# Shaping an antibody against the anti-sigma-B factor antagonist

How can one binder suit a surface that is part greasy and part charged? This site on the *Staphylococcus aureus* anti-sigma-B factor antagonist sets tyrosines and aliphatic side chains among a glutamate-rich helix and a helix bearing arginines. Covering nonpolar surface generally pays, but stripping water from a charge is costly unless it gains a partner.

Target sequence: MNLNIETTTQDKFYEVKVGGELDVYTVPELEEVLTPMRQDGTRDIYVNLENVSYMDSTGLGLFVGTLKALNQNDKELYILGVSDRIGRLFEITGLKDLMHVNEGTEVE

Starting antibody Fv: VH: EVQLVESGGGLVKPGGSLRLSCAASGFYIEVDPMHWVRQTPEKRLEWVATIRGTDGITYFPDSVKGRFTISRDNAKNSLYLQMNSLRAEDTAVYYCARLGLGYGYYGFNDEAVWGQGTTVTVSS VL: DIVMTQTPLSLSVTPGQPASISCKSSQRVLESAGYTPLNWYLQKPGQSPQLLIYYASTRASGVPDRFSGSGSGTDFTLKISRVEAEDVGVYYCMQFSPSSITFGGGTKVEIK

Predicted structure:
């Protein structure tokens, strides 16, 4: 199973829309996209998960690594469009305290 | 400390049933796919069941499909394998496991976690 | 069903010498962005298996750099550059797919 990944570069942030299942099999696809964005030091990243039907801790690990890289340049990671199931994953692991996690899909 | 502890193994006759349990500590089993893997007397490892993270979708190889079911109780942080219609070839040490990449606080946790195993012997 | 075949079935190695283990799949192991979902495990005597290598070539945390993995498609290799006494045990390759998991038959490594 493959991810669908759409990216948009805005003046102040990157927007990354993800569809499919985010697990050990697919996470490398998203990592290839996020790595240059999180390392360039120029923009916050918004990741939209509204079309993600499943995610496990492999996906969470990618977002933690992305957040750590962004914070080195005073940038932030925003996670949008989380379902109740995926939101619970962030809550159980305590990651809602570390990054911006929202059920909505609006970029501010 | 992350731990998995299996129990419920024993001697059973062909056609019988057993229920295996796996108690997890140090992590929440609902955040990762959890698996049962068995090791035969010939030291082969055979995957027998998966339950996915929060959506609970299950997968089985053809060799046990229809005879085995996997379940979990998130409140007890416990994983179960119900084995029915047991055959001599099901004789093995059964492990519960988190087989690969997991999650650690602040990044990938590449630590696999296996229990010590529980022995199932199917014999007349 | 994908079949994973390991060779050799066993190795006797003089301490400090290299070892090489092959894992061959009956079908291509599908990649994601160049990453192959193939792991290597070591089961030391009396212990449960432990992860050595994931994504065919990435060492797990705490695994010495004398272990290396390589390969893609159908042919995968685990190398130990200098075998030590604590490396004794049975080595297994394993592939993930979205709905199934398959182990190789194992390679026993012992010191002579």
């Amino acid at each position: 199973m493959n991810l669908n990944i759409e990216t948009t570069t805005q003046d102040k942030f990157y927007e990354v829309k993800v569809g499919g299942e985010l697990d050990v099999y697919t996470v490398p696809e998203l990592e290839e996209v996020l790595t240059p964005m999180r390392q360039d030091g120029t923009r916050d990243i918004y990741v939209n998960l509204e079309n993600v039907s499943y995610m496990d801790s492999t996906g969470l690990g990618l977002f933690v690594g992305t957040l750590k890289a962004l914070n080195q340049n005073d940038k932030e990671l925003y996670i949008l469009g989380v379902s109740d199931r995926i939101g619970r994953l962030f809550e159980i692991t305590g990651l809602k305290d570390l990054m911006h996690v929202n059920e909505g899909t609006e970029v501010e | 400390e992350v731990q998995l502890v299996e129990s419920g193994g024993g001697l059973v006759k062909p056609g019988g049933s057993l229920r295996l349990s796996c108690a997890a500590s140090g992590f929440y089993i609902e955040v990762d796919p959890m698996h049962w893997v068995r090791q035969t007397p010939e030291k082969r490892l055979e995957w027998v069941a998966t339950i996915r993270g929060t959506d609970g979708i299950t997968y089985f190889p053809d060799s046990v499909k229809g005879r085995f079911t996997i379940s979990r109780d998130n409140a007890k942080n416990s994983l179960y394998l119900q084995m029915n219609s047991l055959r001599a070839e099901d004789t093995a040490v059964y492990y519960c496991a988190r087989l690969g990449l997991g999650y650690g606080y602040y990044g990938f946790n590449d630590e696999a976690v296996w229990g010590q195993g529980t022995t199932v012997t199917v014999s007349s | 069903d994908i079949v994973m075949t390991q060779t050799p079935l066993s190795l006797s190695v003089t301490p400090g010498q290299p070892a090489s283990i092959s894992c061959k799949s009956s079908q291509r192991v599908l990649e994601s962005a160049g990453y192959t979902p193939l792991n290597w495990y070591l089961q030391k005597p009396g212990q449960s298996p432990q992860l050595l290598i994931y994504y065919a070539s990435t060492r797990a945390s705490g695994v010495p750099d004398r272990f290396s993995g390589s390969g893609s498609g159908t042919d995968f290799t685990l190398k130990i550059s200098r075998v030590e006494a604590e490396d004794v045990g049975v080595y297994y390759c394993m592939q993930f797919s979205p709905s199934s998991i398959t182990f190789g038959g194992g390679t026993k490594v012992e010191i002579k």

All structures and binding outcomes here come from computation rather than measurement. Binder residues carry H: for the heavy chain or L: for the light chain, and target residues have no prefix. Numbering is sequential along each chain. Each mutant is made from the running best, initially the starting design.

## 1. H:Thr54→Val

H:Thr54, in CDR-H2, only grazes target Tyr54, Arg85 and Leu89. Relative to the running best, valine is predicted to strongly disfavor complex formation and is dropped.

The modelled pose is too uncertain to interpret. Valine replaces threonine's hydroxyl with a methyl at nearly the same size, so polarity may matter here.

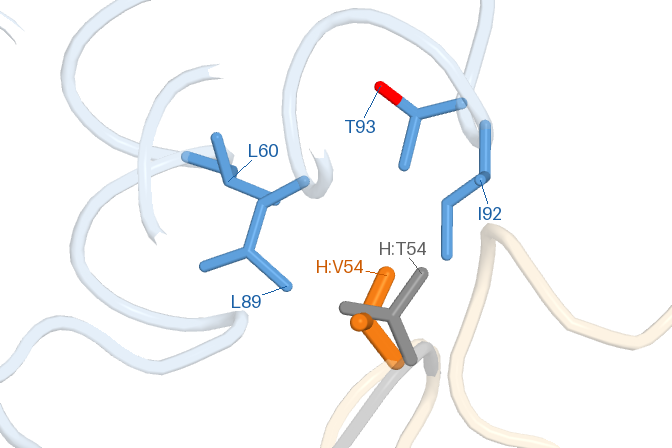
H:Thr54→Val, with the old binder laid onto the new pose, shows the old side chain in gray, the new in orange, and target Leu60, Leu89, Ile92 and Thr93 in blue. In every panel, a dashed line is a polar contact in that particular model; some don't hold up in repeat predictions, and the text doesn't count them.

## 2. H:Thr54→Asp

The same threonine, at the fringe of target Tyr54, Arg85 and Leu89, now becomes an acid. The predicted effect on binding: essentially none, so threonine stays.

Aspartate rests against those residues and forms a salt bridge with Arg85. The cost of desolvating the charges may cancel their attraction.

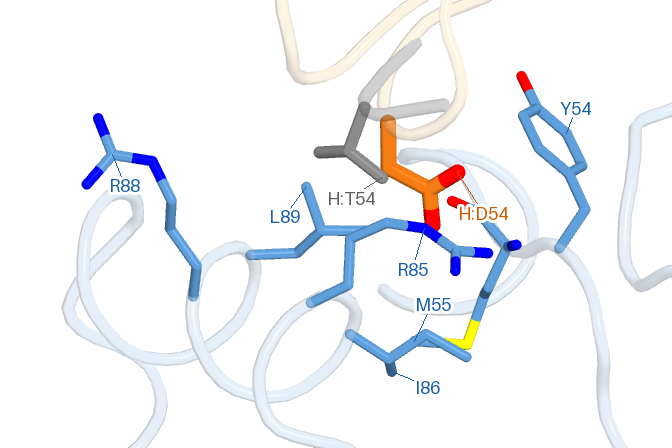
H:Thr54→Asp is shown with target Tyr54, Arg85, Arg88 and Leu89.

## 3. H:Asp55→Leu and L:Ser32→Asn

H:Asp55 in CDR-H2 lies against target Tyr54, while L:Ser32 in CDR-L1 hydrogen-bonds to Glu29 and the Tyr25 backbone. Placed in the running best, the pair seems highly unfavorable to predicted binding and is discarded.

Leucine contacts Arg85 instead of Tyr54. Asparagine keeps the Tyr25 bond but loses Glu29, and the backbone bond from H:Val31 to Ser57 disappears. Losing an acid near Arg85 could be costly, but neither mutation is tested alone.

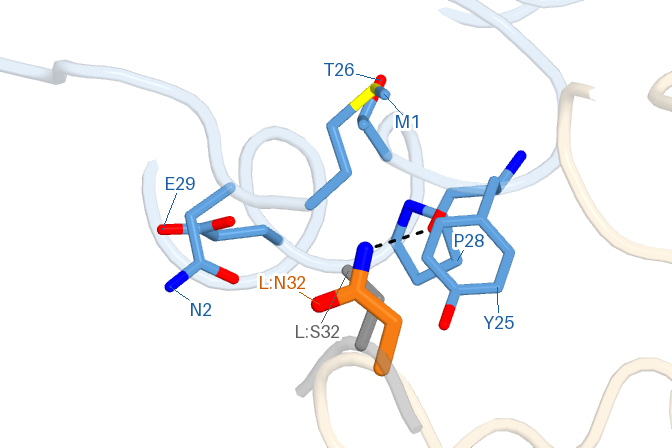
L:Ser32→Asn is shown with target Tyr25, Pro28 and Glu29.

## 4. L:Glu31→Thr

L:Glu31 in CDR-L1 just brushes target Tyr25. The takeaway for threonine: computed binding holds steady, and the running best stands.

Threonine settles against Tyr25, while neighboring L:Ser32 loses its bond to that residue's backbone. Such gains and losses plausibly offset each other.

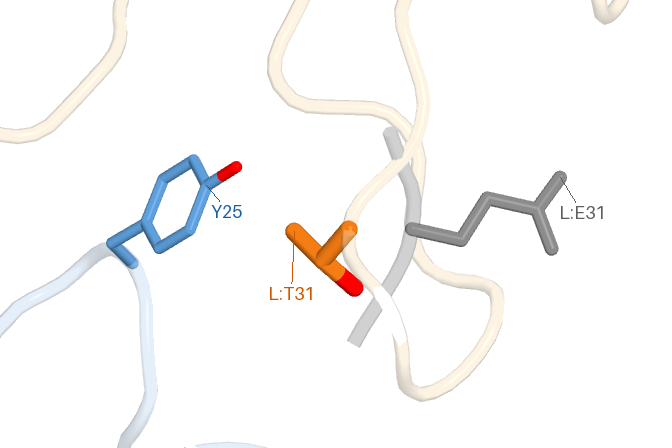
L:Glu31→Thr is shown with target Tyr25.

## 5. H:Asp32→Asn and L:Tyr35→Ile

H:Asp32 in CDR-H1 hydrogen-bonds to target Ser57, and L:Tyr35 in CDR-L1 leans on Pro28. Carrying both mutations, the modelled complex appears as stable as the running best, and neither is kept.

Asparagine only skims Asp56 and Ser57, while isoleucine preserves the Pro28 contact. An aliphatic side chain may be enough to cover that proline.

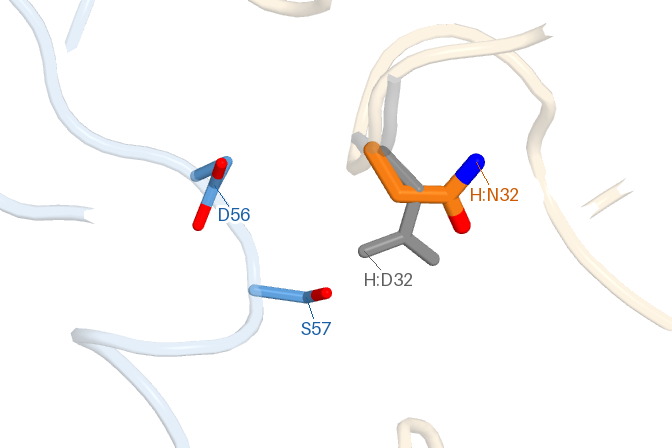
H:Asp32→Asn is shown with target Asp56 and Ser57.

## 6. H:Asp55→Ile and H:Gly107→Leu

H:Asp55 contacts target Tyr54, and H:Gly107 in CDR-H3 scarcely reaches Gly61. Consider this pair, which tends to worsen predicted binding severely and is rejected.

No reliable pose emerges to explain why. Leucine might crowd the target helix or restrict a loop that needs glycine's flexibility. Alternatively, a hydrophobic replacement for H:Asp55, also present in mutant 3, may be responsible.

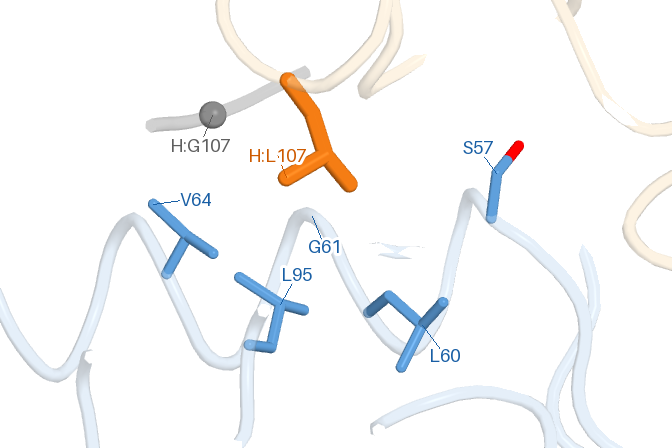
H:Gly107→Leu is shown with target Leu60, Gly61 and Val64.

## 7. H:Tyr28→Phe and H:Asp32→Asn

In CDR-H1, H:Tyr28 covers target Ile92 and H:Asp32 bonds to Ser57. Relative to the running best, the pair seems to leave modelled complex formation unaffected, so nothing carries forward.

Both contacts survive. This suggests that the ring suffices against Ile92, and that a neutral amide can partner Ser57.

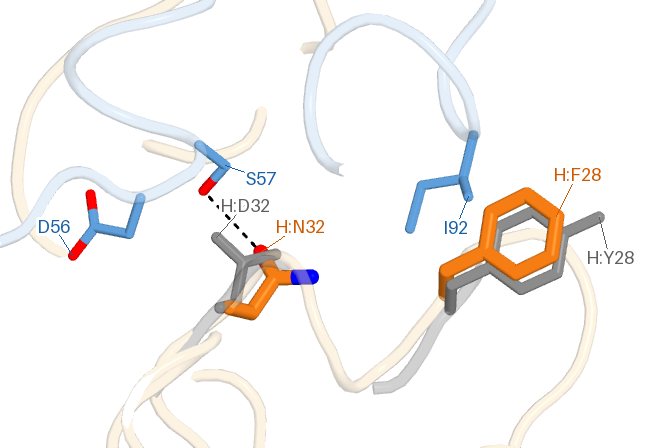
H:Tyr28→Phe and H:Asp32→Asn are shown with target Asp56, Ser57 and Ile92.

## 8. H:Thr54→Asp and L:Pro37→Phe

H:Thr54 sits loosely by target Tyr54, Arg85 and Leu89, while L:Pro37 in CDR-L1 touches Tyr25. The predicted effect on binding: favorable. This mutant becomes the running best.

Aspartate again forms a salt bridge with Arg85, and phenylalanine lies against Tyr25. Since aspartate alone makes little difference in mutant 2, the gain probably comes from phenylalanine, alone or in concert with it. An aromatic ring offers tyrosine a broader surface than proline does.

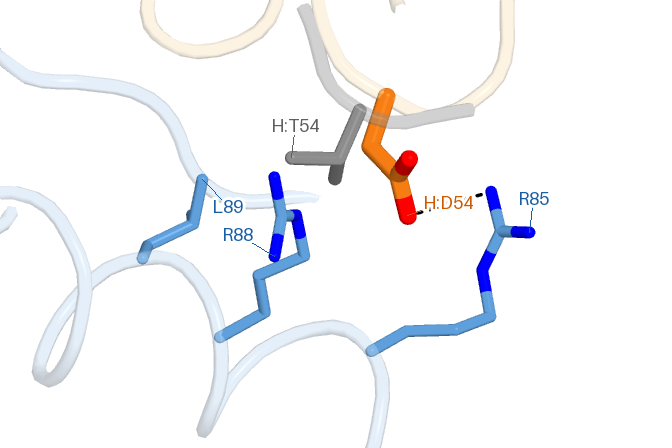
H:Thr54→Asp is shown with target Arg85, Arg88 and Leu89.

## 9. H:Phe108→Ile and L:Ser32→Trp

In the new running best, H:Phe108 of CDR-H3 contacts target Leu60 and Leu95, and L:Ser32 bonds to Glu29. Placed in this background, the pair seems inconsequential for predicted binding and is not retained.

Isoleucine keeps the leucine contacts, adds Val64 and bonds to Ser57 through its backbone. Tryptophan still bonds to Glu29 and reaches Met1 and Asn2. Extra contacts evidently need not improve a design.

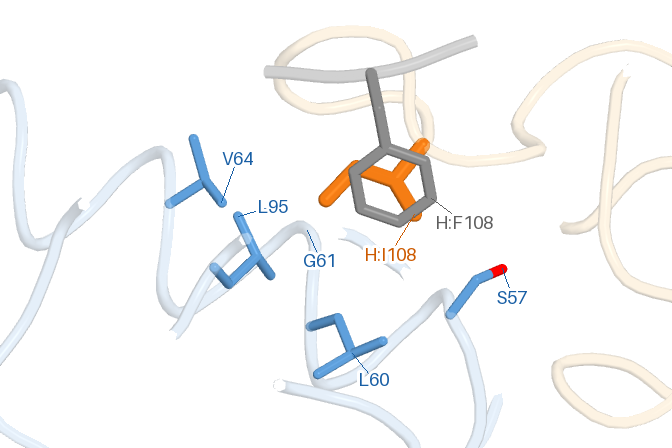
H:Phe108→Ile is shown with target Ser57, Leu60, Val64 and Leu95.

## 10. L:Ala33→Asp and L:Tyr55→Leu

L:Ala33 in CDR-L1 rests on target Pro28. L:Tyr55 in CDR-L2 lies against Val24 and hydrogen-bonds to its backbone. The takeaway for this pair: predicted binding deteriorates sharply, and both mutations are dropped.

Aspartate gains a bond to the Glu29 backbone but brings its negative charge close to Glu29 and Glu32. Leucine makes no lasting contact with the target. Repulsion and the lost tyrosine contacts are both plausible causes.

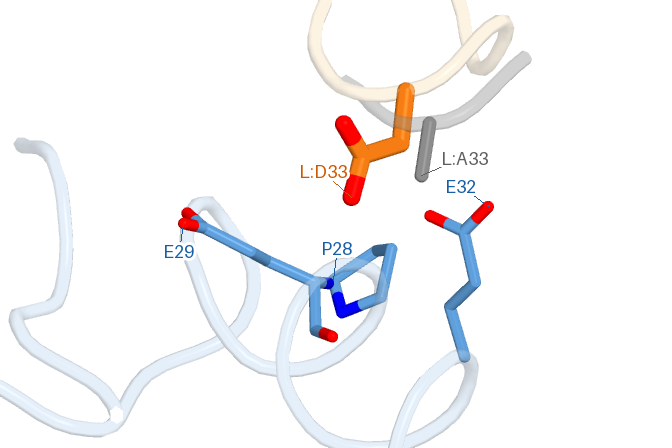
L:Ala33→Asp is shown with target Pro28, Glu29 and Glu32.

## 11. H:Asp54→Arg and H:Tyr106→Leu

H:Asp54 pairs with target Arg85, while H:Tyr106 in CDR-H3 touches Gly65 and bonds to Lys68 through its own backbone. Carrying these mutations, the computed complex appears as stable as the running best, which stays.

Arginine lies along Arg85 and Leu89 despite the like charge of nearby Arg88, and leucine meets Val64, Lys68 and Leu98. Either the lost salt bridge contributes little or the new packing compensates.

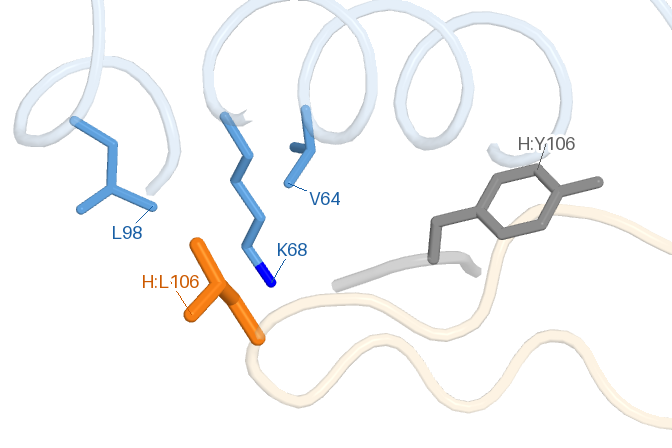
H:Tyr106→Leu is shown with target Val64, Lys68 and Leu98, the old binder laid onto the new pose.

## 12. H:Gly107→Tyr and H:Phe108→Ile

H:Gly107 has no persistent target contact, and H:Phe108 sits on Leu60 and Leu95. Consider this pair, which tends to leave predicted binding alone and is not adopted.

Tyrosine reaches Val64 and Lys68, and isoleucine maintains the leucine contacts. The loop can therefore accept bulk in this setting, which weakens crowding as an explanation for mutant 6.

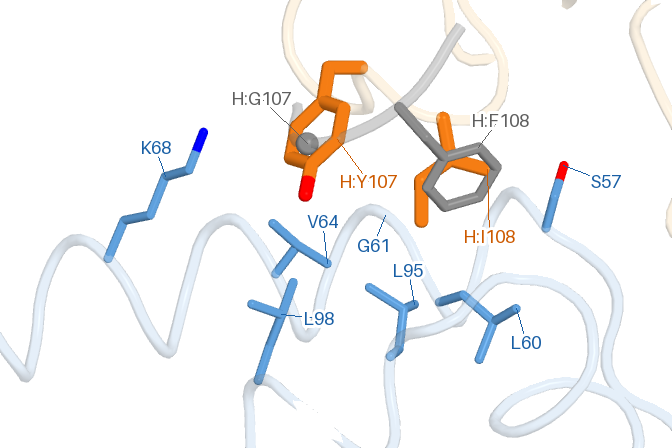
H:Gly107→Tyr and H:Phe108→Ile are shown with target Leu60, Val64, Lys68 and Leu95.

## 13. L:Ala33→Phe and L:Phe96→Lys

L:Ala33 touches target Pro28, and L:Phe96 in CDR-L3 covers Val24 and Tyr25. Relative to the running best, the pair is predicted to disfavor complex formation and is set aside.

The new phenylalanine contacts Pro28 and Glu29, but lysine hardly reaches Tyr25. Exchanging a ring for a charge beside nonpolar surface may be the cost, although bulk against the acidic helix could contribute.

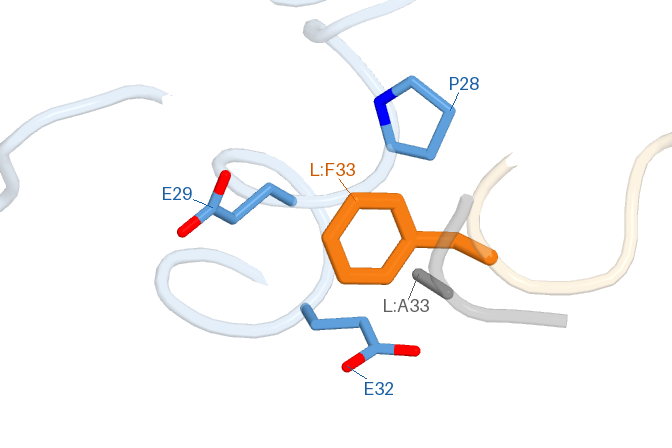
L:Ala33→Phe is shown with target Pro28, Glu29 and Glu32.

## 14. L:Phe96→His

The same phenylalanine over target Val24 and Tyr25 now changes alone. The predicted effect on binding: slightly favorable. Histidine joins the running best.

It stays against Tyr25 and adds a hydrogen bond to it. The Val24 contact goes, as does the bond from L:Tyr55 to the Val24 backbone, which may explain why the gain is small.

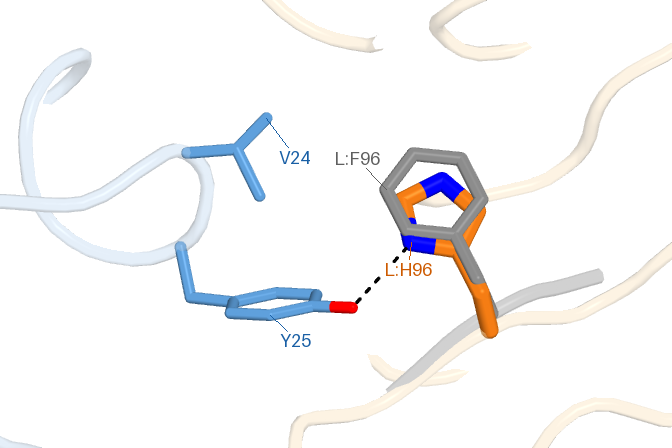
L:Phe96→His is shown with target Val24 and Tyr25.

## 15. H:Asp32→Asn and H:Leu101→Ile

H:Asp32 bonds to target Ser57, and H:Leu101 in CDR-H3 now only grazes Val24 and Tyr25. Placed in the running best, the pair seems unfavorable to computed binding and is discarded.

Asparagine keeps the bond and isoleucine still grazes Val24, so these contacts do not explain the decline. Asparagine is tolerated in mutants 5 and 7, which casts suspicion on isoleucine, whose branch near the backbone might reshape the loop. The backgrounds differ, however.

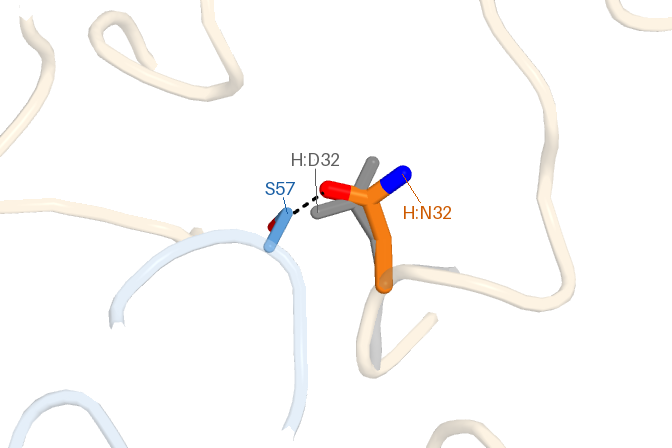
H:Asp32→Asn is shown with target Ser57.

## 16. H:Asp55→Glu and L:Ser32→Leu

H:Asp55 touches target Tyr54 and sits near the like charge of Glu21. L:Ser32 bonds to Glu29 and the Tyr25 backbone. The takeaway for this pair: predicted binding improves, and both mutations are kept.

Glutamate has no stable target contact, and leucine trades serine's hydrogen bonds for packing against Tyr25. H:Glu30 takes over the Arg85 salt bridge from H:Asp54. Reduced repulsion and better coverage of Tyr25 could each help, but their shares cannot be separated.

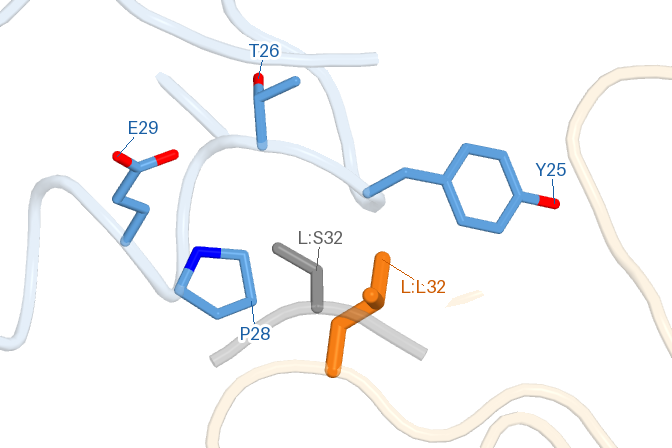
L:Ser32→Leu is shown with target Tyr25, Pro28 and Glu29.

## What this target wants from a binder

The overall best is mutant 16: VH: EVQLVESGGGLVKPGGSLRLSCAASGFYIEVDPMHWVRQTPEKRLEWVATIRGDEGITYFPDSVKGRFTISRDNAKNSLYLQMNSLRAEDTAVYYCARLGLGYGYYGFNDEAVWGQGTTVTVSS VL: DIVMTQTPLSLSVTPGQPASISCKSSQRVLELAGYTFLNWYLQKPGQSPQLLIYYASTRASGVPDRFSGSGSGTDFTLKISRVEAEDVGVYYCMQHSPSSITFGGGTKVEIK

It carries H:Thr54→Asp, H:Asp55→Glu, L:Ser32→Leu, L:Pro37→Phe and L:Phe96→His. Its predicted binding is far better than that of the start, and its interface is modelled with confidence.

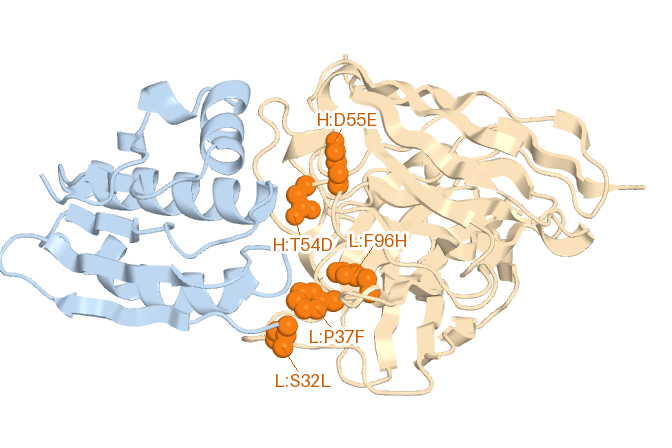
The whole final complex shows the target in pale blue, the binder in pale orange, and side chains that differ from the start as orange spheres.

The predictions favor surrounding target Tyr25, since every improving mutant changes a residue that touches it. The preferred arrangement has a nonpolar side chain at L:32, an aromatic ring at L:37 and a hydrogen-bonding ring at L:96. Nearby, L:Ala33 and L:Tyr35 cover Pro28.

On the heavy chain, the favored design pairs H:Glu30 with Arg85 and Arg88, and H:Arg52 with Glu21. The backbones of H:Val31 and H:Gly53 bond to Ser57 and Tyr54, respectively. None of these binder positions is tested by mutation. A ring at H:28 suits Ile92, a hydrogen-bonding group at H:32 suits Ser57, and CDR-H3 accepts varied hydrophobic side chains around Leu60, Val64 and Leu95.

The predictions also favor keeping H:54 polar and H:55 acidic, as every mutant with a branched hydrocarbon side chain at either position fares far worse. On evidence from paired mutations only, they caution against an acid or a large ring at L:33, lysine at L:96, isoleucine at H:101 and the loss of L:Tyr55.